# Side-chain swaps in a nanobody designed against Dps

The starting design is a 118-residue nanobody set against a largely helical face of Dps, a DNA-binding ferritin-like protein.

Target sequence: MATFVEFISQLHSAKQQSIVWHHQTTCFEVHKTLNNFYDEILGLIDGLVESTSGVYGRPQGYSVQTLKDYVDVQTTYNYFVDLYNYIQTQRAGVYQDTWIQNQIDEVAQLVAETTYLLTLD

Starting nanobody: EVQLVESGGGLVQPGGSLRLSCAASDYLDNLARVGWYRQAPGKGREFVAAILLGDFTEYADSVKGRFTISRDNSKNTVYLQMNSLRAEDTAVYYCAAKSRDDIRRRYWGQGTQVTVSS

A model of the two together, with the target as the first chain:
């Protein structure tokens, strides 16, 4: 199970990965979809960290994964499906307060919506 | 390759209900998107509803509140529950899917006729 800081670190990694792919893709729909994702995920990360820090203290030990260059929409779609599965399998190891888990629901919803938008043609 | 077989169409009076089924040749968890489109006589094919990852659902505005899409993984089947049917819902309804392995490709079923007539 992921710790809170490990969980947040994955979201930061997804944010940065989305920014890089947003700059590299030649597909306008993917470009716009990734823009929406990294803009929205930033607010959700901020809300999670700030609200939980008030109760549990400031987390330490953030890390960010190595960024990959854009390949195609399939690879990007697979990344967000994997991220969705990571969130849903790892959230049980994060703080169990219902209002924290509700915020994680918003993260999961954003990732699911992102996979949906990537399937549009 | 994904094969899709629709069933459940028929003739119904306005205000009635029908449930359409779409049986898939692959596990539903291997599909990125499964949905329904419809084509009325003399019109183009239009989006109706879809179900995606995490059971995220999308509906066309014209069917919101009346139609419900759902899935049964044990039967590899997606359902479209159509309530409060209207004459303008008359169409051939097509199941469509995208595989997780190639989201750029869409597969279609052969369609099932829904007729709403008083």
């Amino acid at each position: 199970m992921a710790t809170f800081v490990e969980f947040i670190s994955q979201l930061h990694s997804a944010k940065q990965q989305s920014i890089v792919w947003h700059h590299q893709t030649t597909c306008f729909e993917v470009h716009k979809t990734l823009n929406n994702f990294y803009d929205e995920i930033l607010g959700l990360i901020d809300g999670l960290v700030e609200s939980t820090s008030g109760v549990y203290g400031r987390p330490q030990g953030y890390s960010v994964q190595t960024l990959k260059d854009y390949v195609d929409v399939q690879t990007t779609y697979n990344y967000f499906v994997d991220l969705y599965n990571y969130i849903q399998t790892q959230r049980a190891g994060v703080y169990q307060d219902t209002w924290i888990q509700n915020q994680i629901d918003e993260v999961a919803q954003l990732v699911a919506e992102t996979t949906y938008l990537l399937t549009l043609d | 390759e994904v094969q899709l077989v629709e069933s459940g169409g028929g003739l119904v009076q306005p205000g009635g209900s029908l449930r359409l089924s779409c049986a898939a040749s692959d596990y539903l968890d291997n599909l990125a998107r499964v949905g329904w489109y419809r084509q009325a006589p003399g019109k183009g094919r239009e989006f109706v509803a879809a179900i995606l990852l995490g059971d995220f659902t999308e509906y066309a505005d014209s069917v919101k509140g009346r139609f419900t899409i759902s899935r049964d993984n044990s039967k590899n089947t997606v359902y479209l529950q159509m309530n409060s049917l209207r004459a303008e819902d008359t169409a051939v309804y097509y199941c469509a899917a995208k595989s997780r392995d190639d989201i750029r490709r869409r597969y279609w079923g052969q369609g099932t006729q829904v007729t709403v007539s008083s």

All structures and outcomes described here are computed, and none is measured. Numbering is sequential along each chain and follows no antibody scheme.

In the nanobody's CDR2, L53 rests on target V81, Y84 and T115, while L52, F56 and E58 gather around target Y116. CDR3 lies along target V73, Q74 and Y77, hydrogen bonding to Q74 through its backbone, and its K98 and R106 form salt bridges with target D121. From CDR1, A32 touches target Y77 and R33 hydrogen bonds to target T119.

Every swap is in the nanobody. Each mutant is built on the running best, initially the starting design, and compared with it.

## D101Y/D102T

This mutant replaces neighboring aspartates in CDR3. D101 only grazes target Q74, and D102 hydrogen bonds to it through the backbone. The pair ranks far lower and is dropped. No reliable pose emerges, so the contacts offer no explanation. A change in loop shape is possible, but neither swap can be singled out.

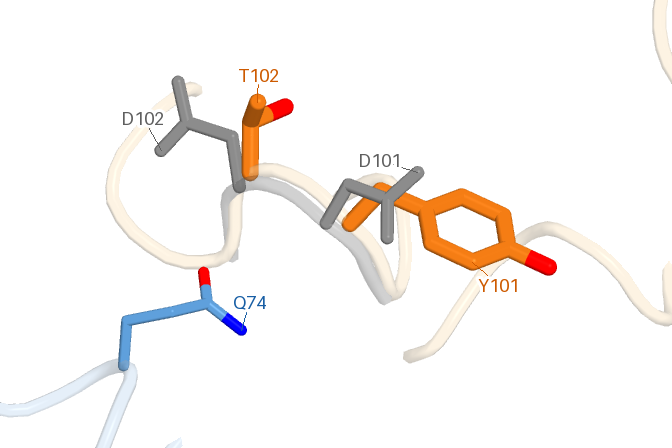
D101Y/D102T near target Q74, with old side chains in gray, new ones in orange and target residues in blue. Throughout, dashed lines are the polar contacts of just the one model drawn; only those that persist from model to model count as bonds in the text.

## L53D

L53, in CDR2, lies against target V81, Y84 and T115. Aspartate here ranks lower, and the model cannot place the nanobody with confidence. The likely cost is that of pressing a short, charged side chain against a mostly nonpolar patch, where it would shed water with little in return.

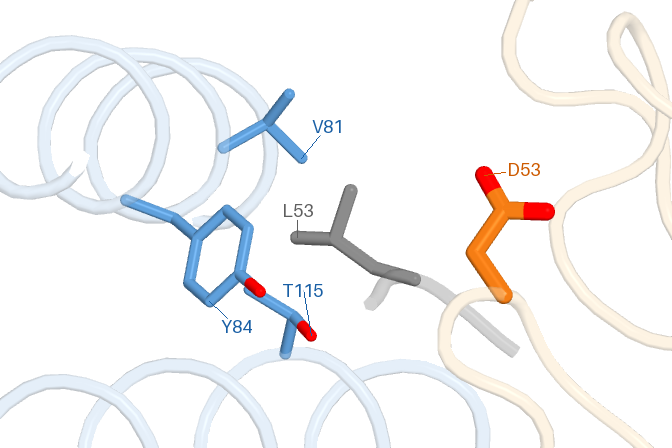
L53D with target V81, Y84 and T115.

## L53H

The same leucine on the V81, Y84 and T115 patch now becomes histidine. This mutant also ranks lower and lacks a dependable pose. Histidine offers more bulk than aspartate and is usually neutral, but its ring is polar, which suggests that the patch favors a hydrocarbon surface.

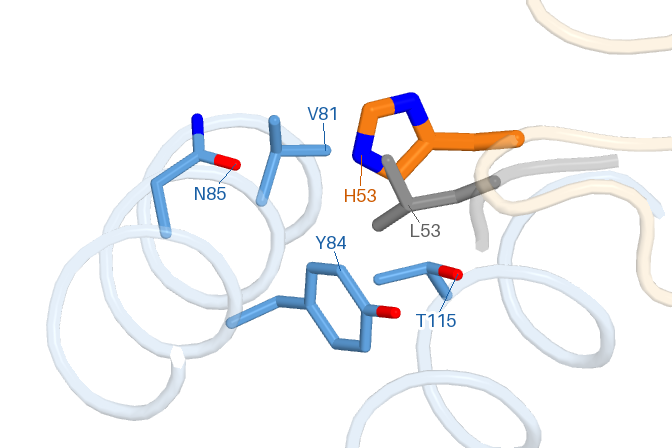
L53H with target V81, Y84, N85 and T115.

## F56R

F56, in CDR2, packs against target E113 and Y116. With arginine in its place, the design ranks lower. The pose is too uncertain to show whether arginine pairs with E113, but any such attraction probably fails to make up for the lost aromatic packing. The starting design remains the running best.

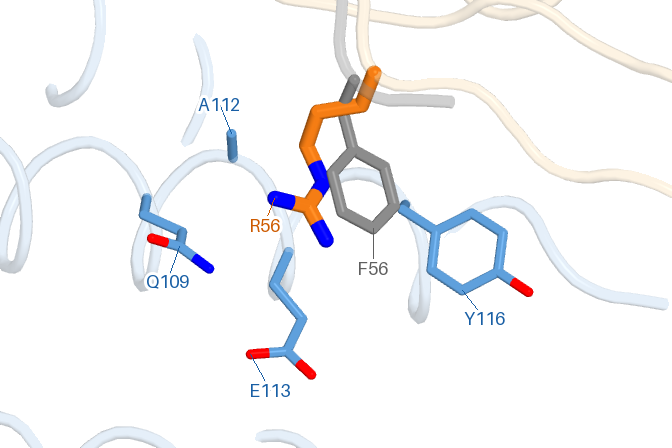
F56R with target Q109, A112, E113 and Y116.

## L52A

L52 is another CDR2 residue in contact with target Y116. Trimmed to alanine, it gives a mutant that ranks far higher and becomes the running best.

A52 still touches Y116, and nanobody R33 and A50 now pack against that tyrosine too, although the backbone hydrogen bond from nanobody D102 to target Q74 is lost. Leucine may have been holding the surfaces apart, with the smaller side chain letting Y116 settle among its neighbors.

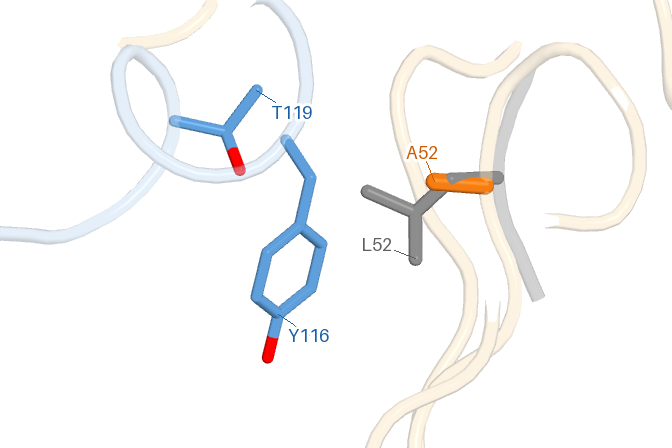
L52A with target Y116 and T119.

## F56W/D101V

In the running best, F56 covers target A112, E113 and Y116, while D101 in CDR3 brushes Q74. Swapping both leaves the rank about the same, and neither is kept.

W56 retains E113 and Y116 and exchanges A112 for Q109. V101 is as peripheral as the aspartate, and nanobody D102 regains its bond to Q74. Unless the swaps offset each other, position 56 accepts a larger aromatic ring and position 101 does not need its charge.

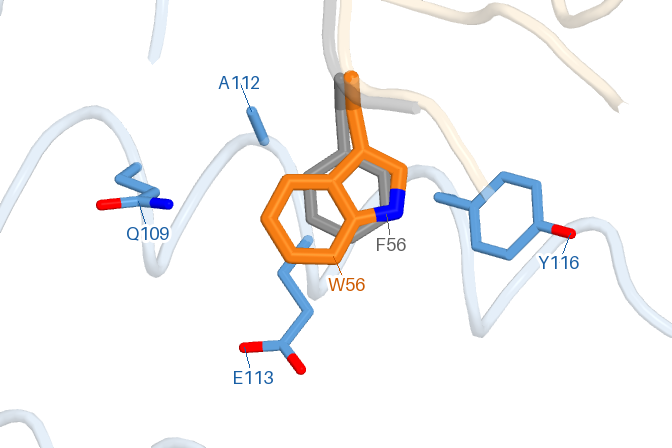
F56W with target Q109, A112, E113 and Y116.

## L53W/I103Q

These swaps alter the CDR2 leucine on target V81, Y84 and T115 and the CDR3 isoleucine on V73, Q74 and Y77, whose backbone also hydrogen bonds to Q74. Together they rank far lower, with no trustworthy pose. Tryptophan may be too large for its patch, or glutamine too polar for its own; the result does not separate the two.

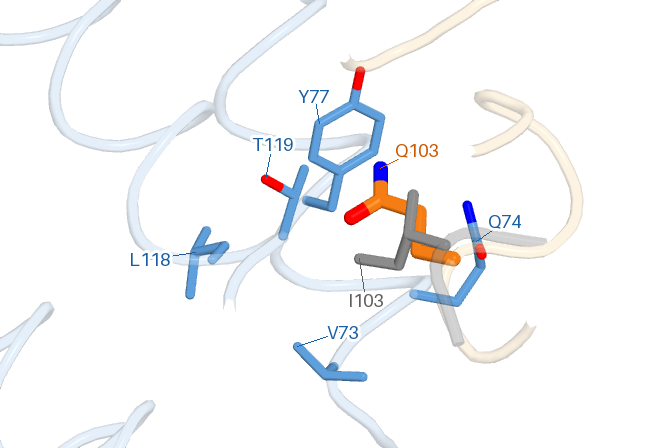
I103Q, laid onto the earlier design's pose, with target V73, Q74, Y77, L118 and T119.

## I103D

Here I103 alone changes, giving up the branched side chain that meets target V73, Q74 and Y77. The mutant ranks far lower, and its placement is uncertain. Aspartate could in principle make the same backbone hydrogen bond, so the likelier problem is a charge replacing nonpolar packing against the valine and tyrosine. The running best still carries only L52A.

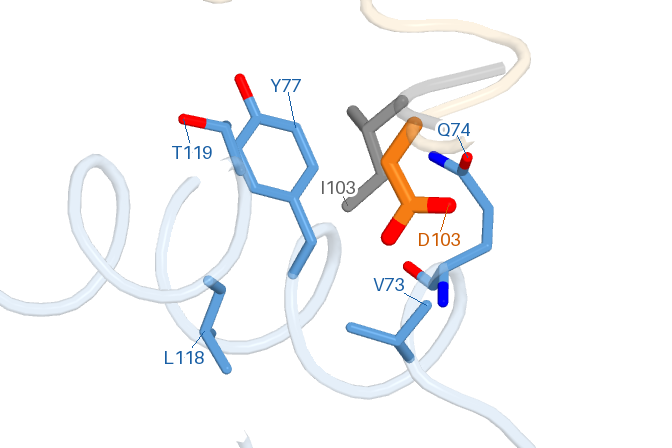
I103D, laid onto the earlier design's pose, with target V73, Q74, Y77, L118 and T119.

## E58D

E58, in CDR2, both packs against target Y116 and hydrogen bonds to it. The shorter aspartate ranks higher and joins L52A in the running best.

D58 preserves both interactions, and a hydrogen bond from nanobody R33 to target T119, seen in the starting design, reappears. Aspartate may present the same acidic group with less flexibility, or leave more room around Y116.

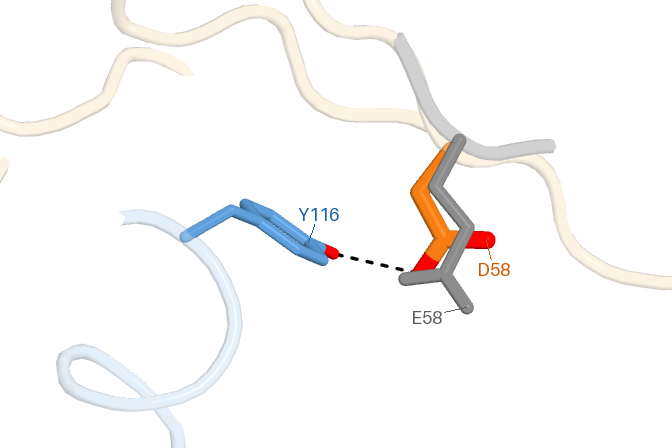
E58D with target Y116.

## D29S

D29 sits in CDR1 and has no lasting contact with the target. Serine makes no appreciable difference to the rank and is not adopted. It stays clear of the target too, which probably explains why the charge matters little here.

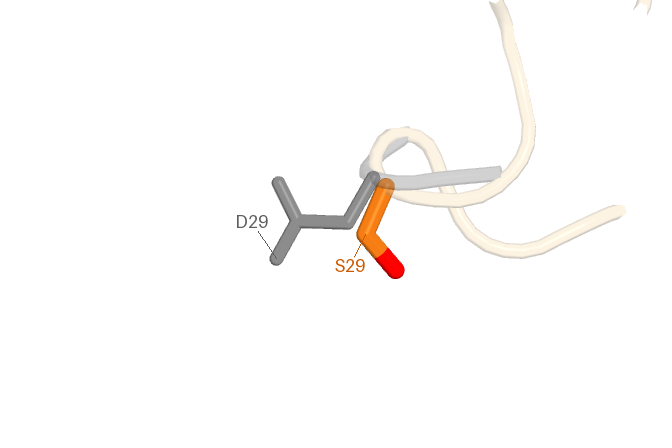
D29S, with no target residue close enough to be drawn.

## R33A/S99R

R33, in CDR1, packs against target Y116 and hydrogen bonds to T119, whereas S99, in CDR3, makes no consistent contact. The double mutant ranks higher, so the running best now carries R33A/L52A/E58D/S99R.

A33 only skims T119, and R99 finds no steady partner, so the contacts do not explain the gain. Less crowding near Y116 or an effect on CDR3 shape is possible, but neither swap is tested alone. In this combination, at least, the R33 hydrogen bond is dispensable.

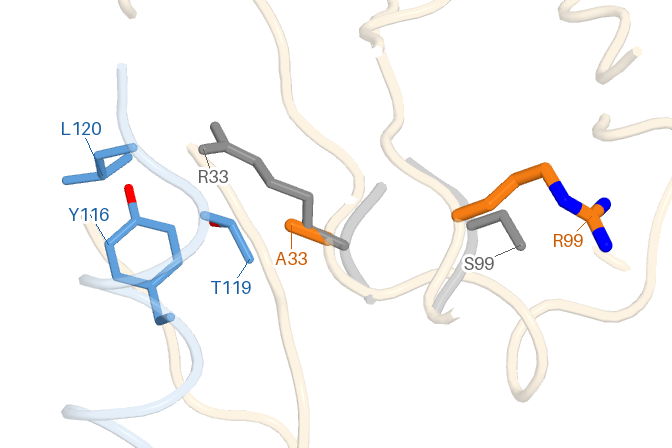
R33A/S99R with target Y116, T119 and L120.

## G54S/R104I

G54, in CDR2, lies at the edge of target Y84. R104, in CDR3, now packs against target D72 and forms a salt bridge with it. Replacing both yields a design that ranks lower and is set aside.

S54 contacts Y84 and A112, and I104 contacts V73, but the salt bridge is gone and nanobody L53 leaves V81, Y84 and T115. A side chain at position 54 may displace the neighboring leucine, although the loss of R104 could also contribute.

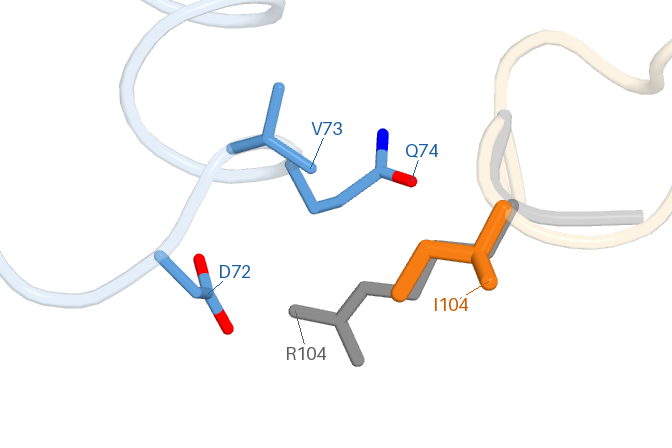
R104I with target D72, V73 and Q74.

## A52S

A52 rests against target Y116, and serine adds a hydroxyl group to it. The rank is essentially unchanged, so alanine stays. S52 packs against the same tyrosine, suggesting that small size matters more here than a strictly nonpolar side chain.

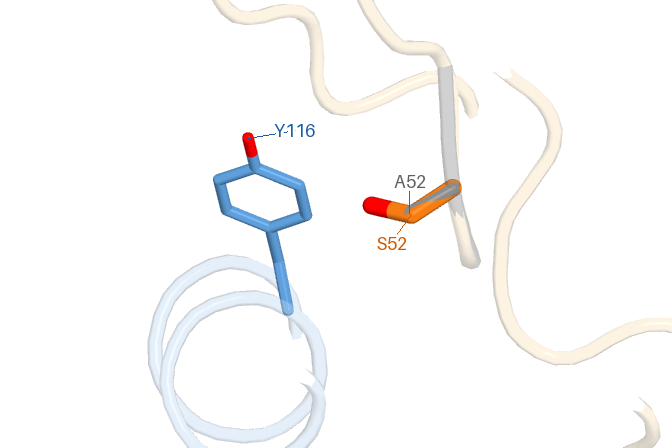
A52S with target Y116.

## R106K

R106, in CDR3, forms a salt bridge with target D121. The lysine mutant ranks level with the running best and is not retained. K106 scarcely reaches D121, and the salt bridge between nanobody R104 and target D72 also disappears. These pairings appear to add little, perhaps because water competes for the charges.

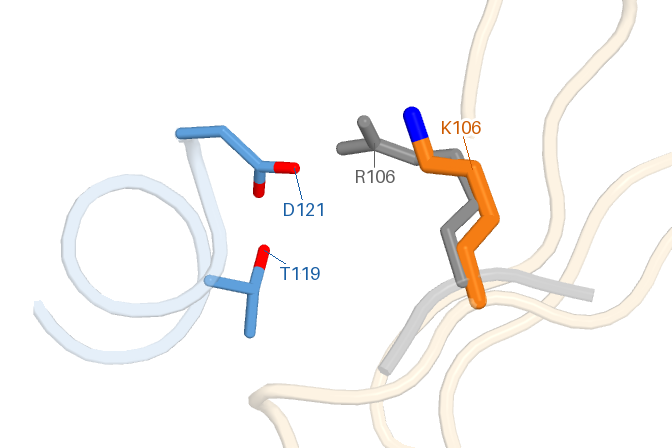
R106K with target T119 and D121.

## L53F

Phenylalanine replaces the leucine that covers target V81, Y84 and T115. The design ranks neither higher nor lower to any clear degree, and leucine is kept.

F53 covers the same patch, nanobody F56 picks up target A112, and the bridge from nanobody R104 to target D72 lapses. Set beside aspartate and histidine, this result points to a need for nonpolar character, whether aliphatic or aromatic. Tryptophan, tested only in a pair, leaves the size limit unsettled.

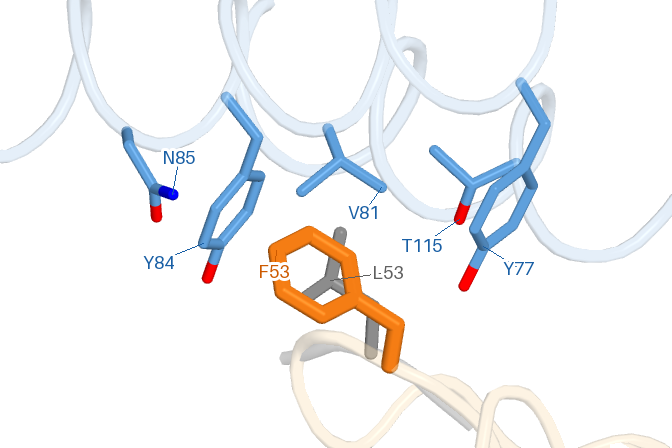
L53F with target Y77, V81, Y84, N85 and T115.

## G54R/R104F

The glycine beside target Y84 and the arginine paired with target D72 both receive bulky replacements. This mutant ranks far lower and is discarded.

R54 packs against Y84 and hydrogen bonds to N85, while F104 touches D72 and V73 with no salt bridge. Nanobody L53 loses Y84 and T115. As with G54S/R104I, the new contacts come with poorer seating of L53. Because the D72 bridge lapses harmlessly in other mutants, position 54 is the likelier cause, though it is never changed alone.

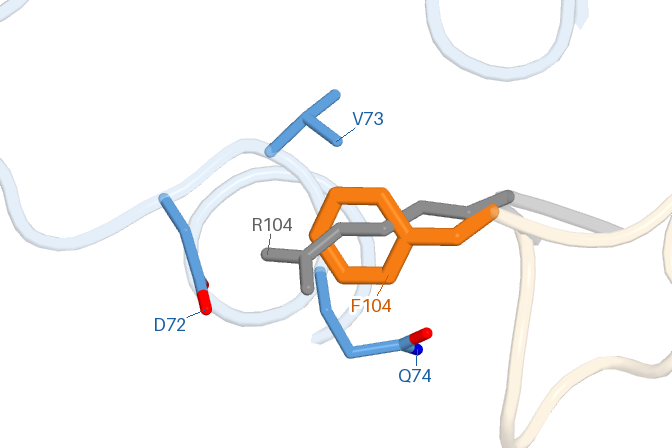
R104F with target D72, V73 and Q74.

## I103L

I103 lies across target V73, Q74 and Y77, and leucine moves its branch point without changing its size. The two rank about equally, and isoleucine remains.

L103 keeps the backbone hydrogen bond and the packing against Q74 and Y77. It loses V73, and nanobody R104 again loses its bridge to target D72. Given the results with aspartate and, less directly, glutamine, nonpolar bulk seems more important than exact shape.

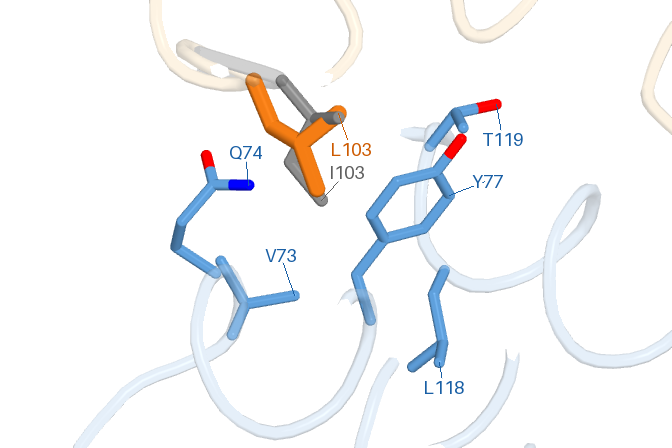
I103L with target V73, Q74, Y77, L118 and T119.

## A52P

The alanine against target Y116 becomes proline, whose ring constrains the backbone. This swap ranks lower and is not carried forward.

P52 still meets Y116. Nanobody L53 and F56 gain target A112, and nanobody A33 gains T119, but L53 loses target V81 and nanobody A32 loses target Y77. Proline may reshape CDR2 and shift the nanobody, so the position seems to need an unconstrained backbone as well as a small side chain.

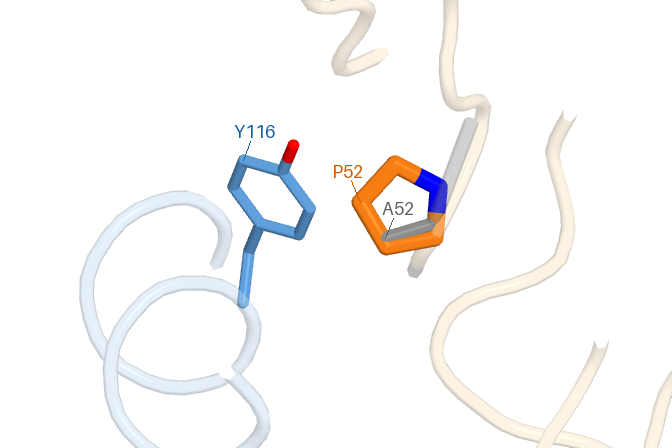
A52P with target Y116.

## The overall best design

The best design carries R33A/L52A/E58D/S99R. It ranks far higher than the starting design, and its interface is predicted with confidence. The D102 backbone bond to target Q74, lost on introducing L52A, is present in this model.

Final nanobody: EVQLVESGGGLVQPGGSLRLSCAASDYLDNLAAVGWYRQAPGKGREFVAAIALGDFTDYADSVKGRFTISRDNSKNTVYLQMNSLRAEDTAVYYCAAKRRDDIRRRYWGQGTQVTVSS

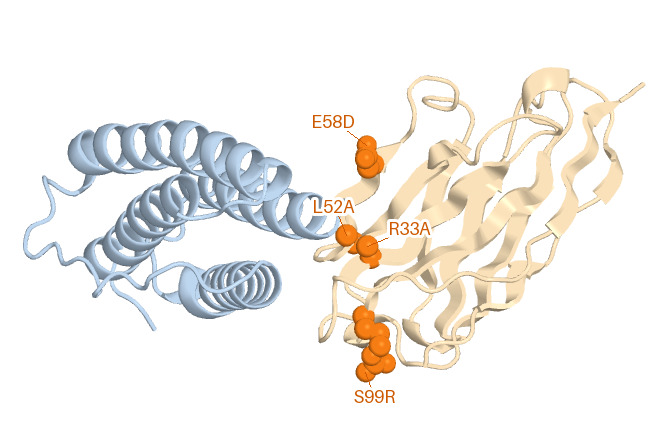
The whole final complex, with the target in pale blue, the nanobody in pale orange and side chains that differ from the start as orange spheres.

## What this target wants from a binder

Around target Y116, the predictions favor a close, uncrowded fit: alanine or serine at nanobody position 52, an aromatic ring at 56 and aspartate over glutamate at 58. They disfavor leucine or proline at 52 and arginine at 56. Alanine at 33 and arginine at 99 are supported only as a pair.

Nonpolar side chains appear to anchor the rest. The predictions favor leucine or phenylalanine at nanobody position 53, against target V81, Y84 and T115, and isoleucine or leucine at 103, against target Y77 and Q74. Aspartate at either position, or histidine at 53, is predicted to hurt. Paired swaps argue more tentatively for keeping glycine at 54 and preserving the CDR3 stretch whose backbone bonds to target Q74.

Nanobody K98 pairs with target D121 in both the starting and final models but is untested, while the salt bridges from R104 and R106 look secondary. Overall, the predictions favor keeping the nonpolar anchors seated over adding contacts that come at their expense.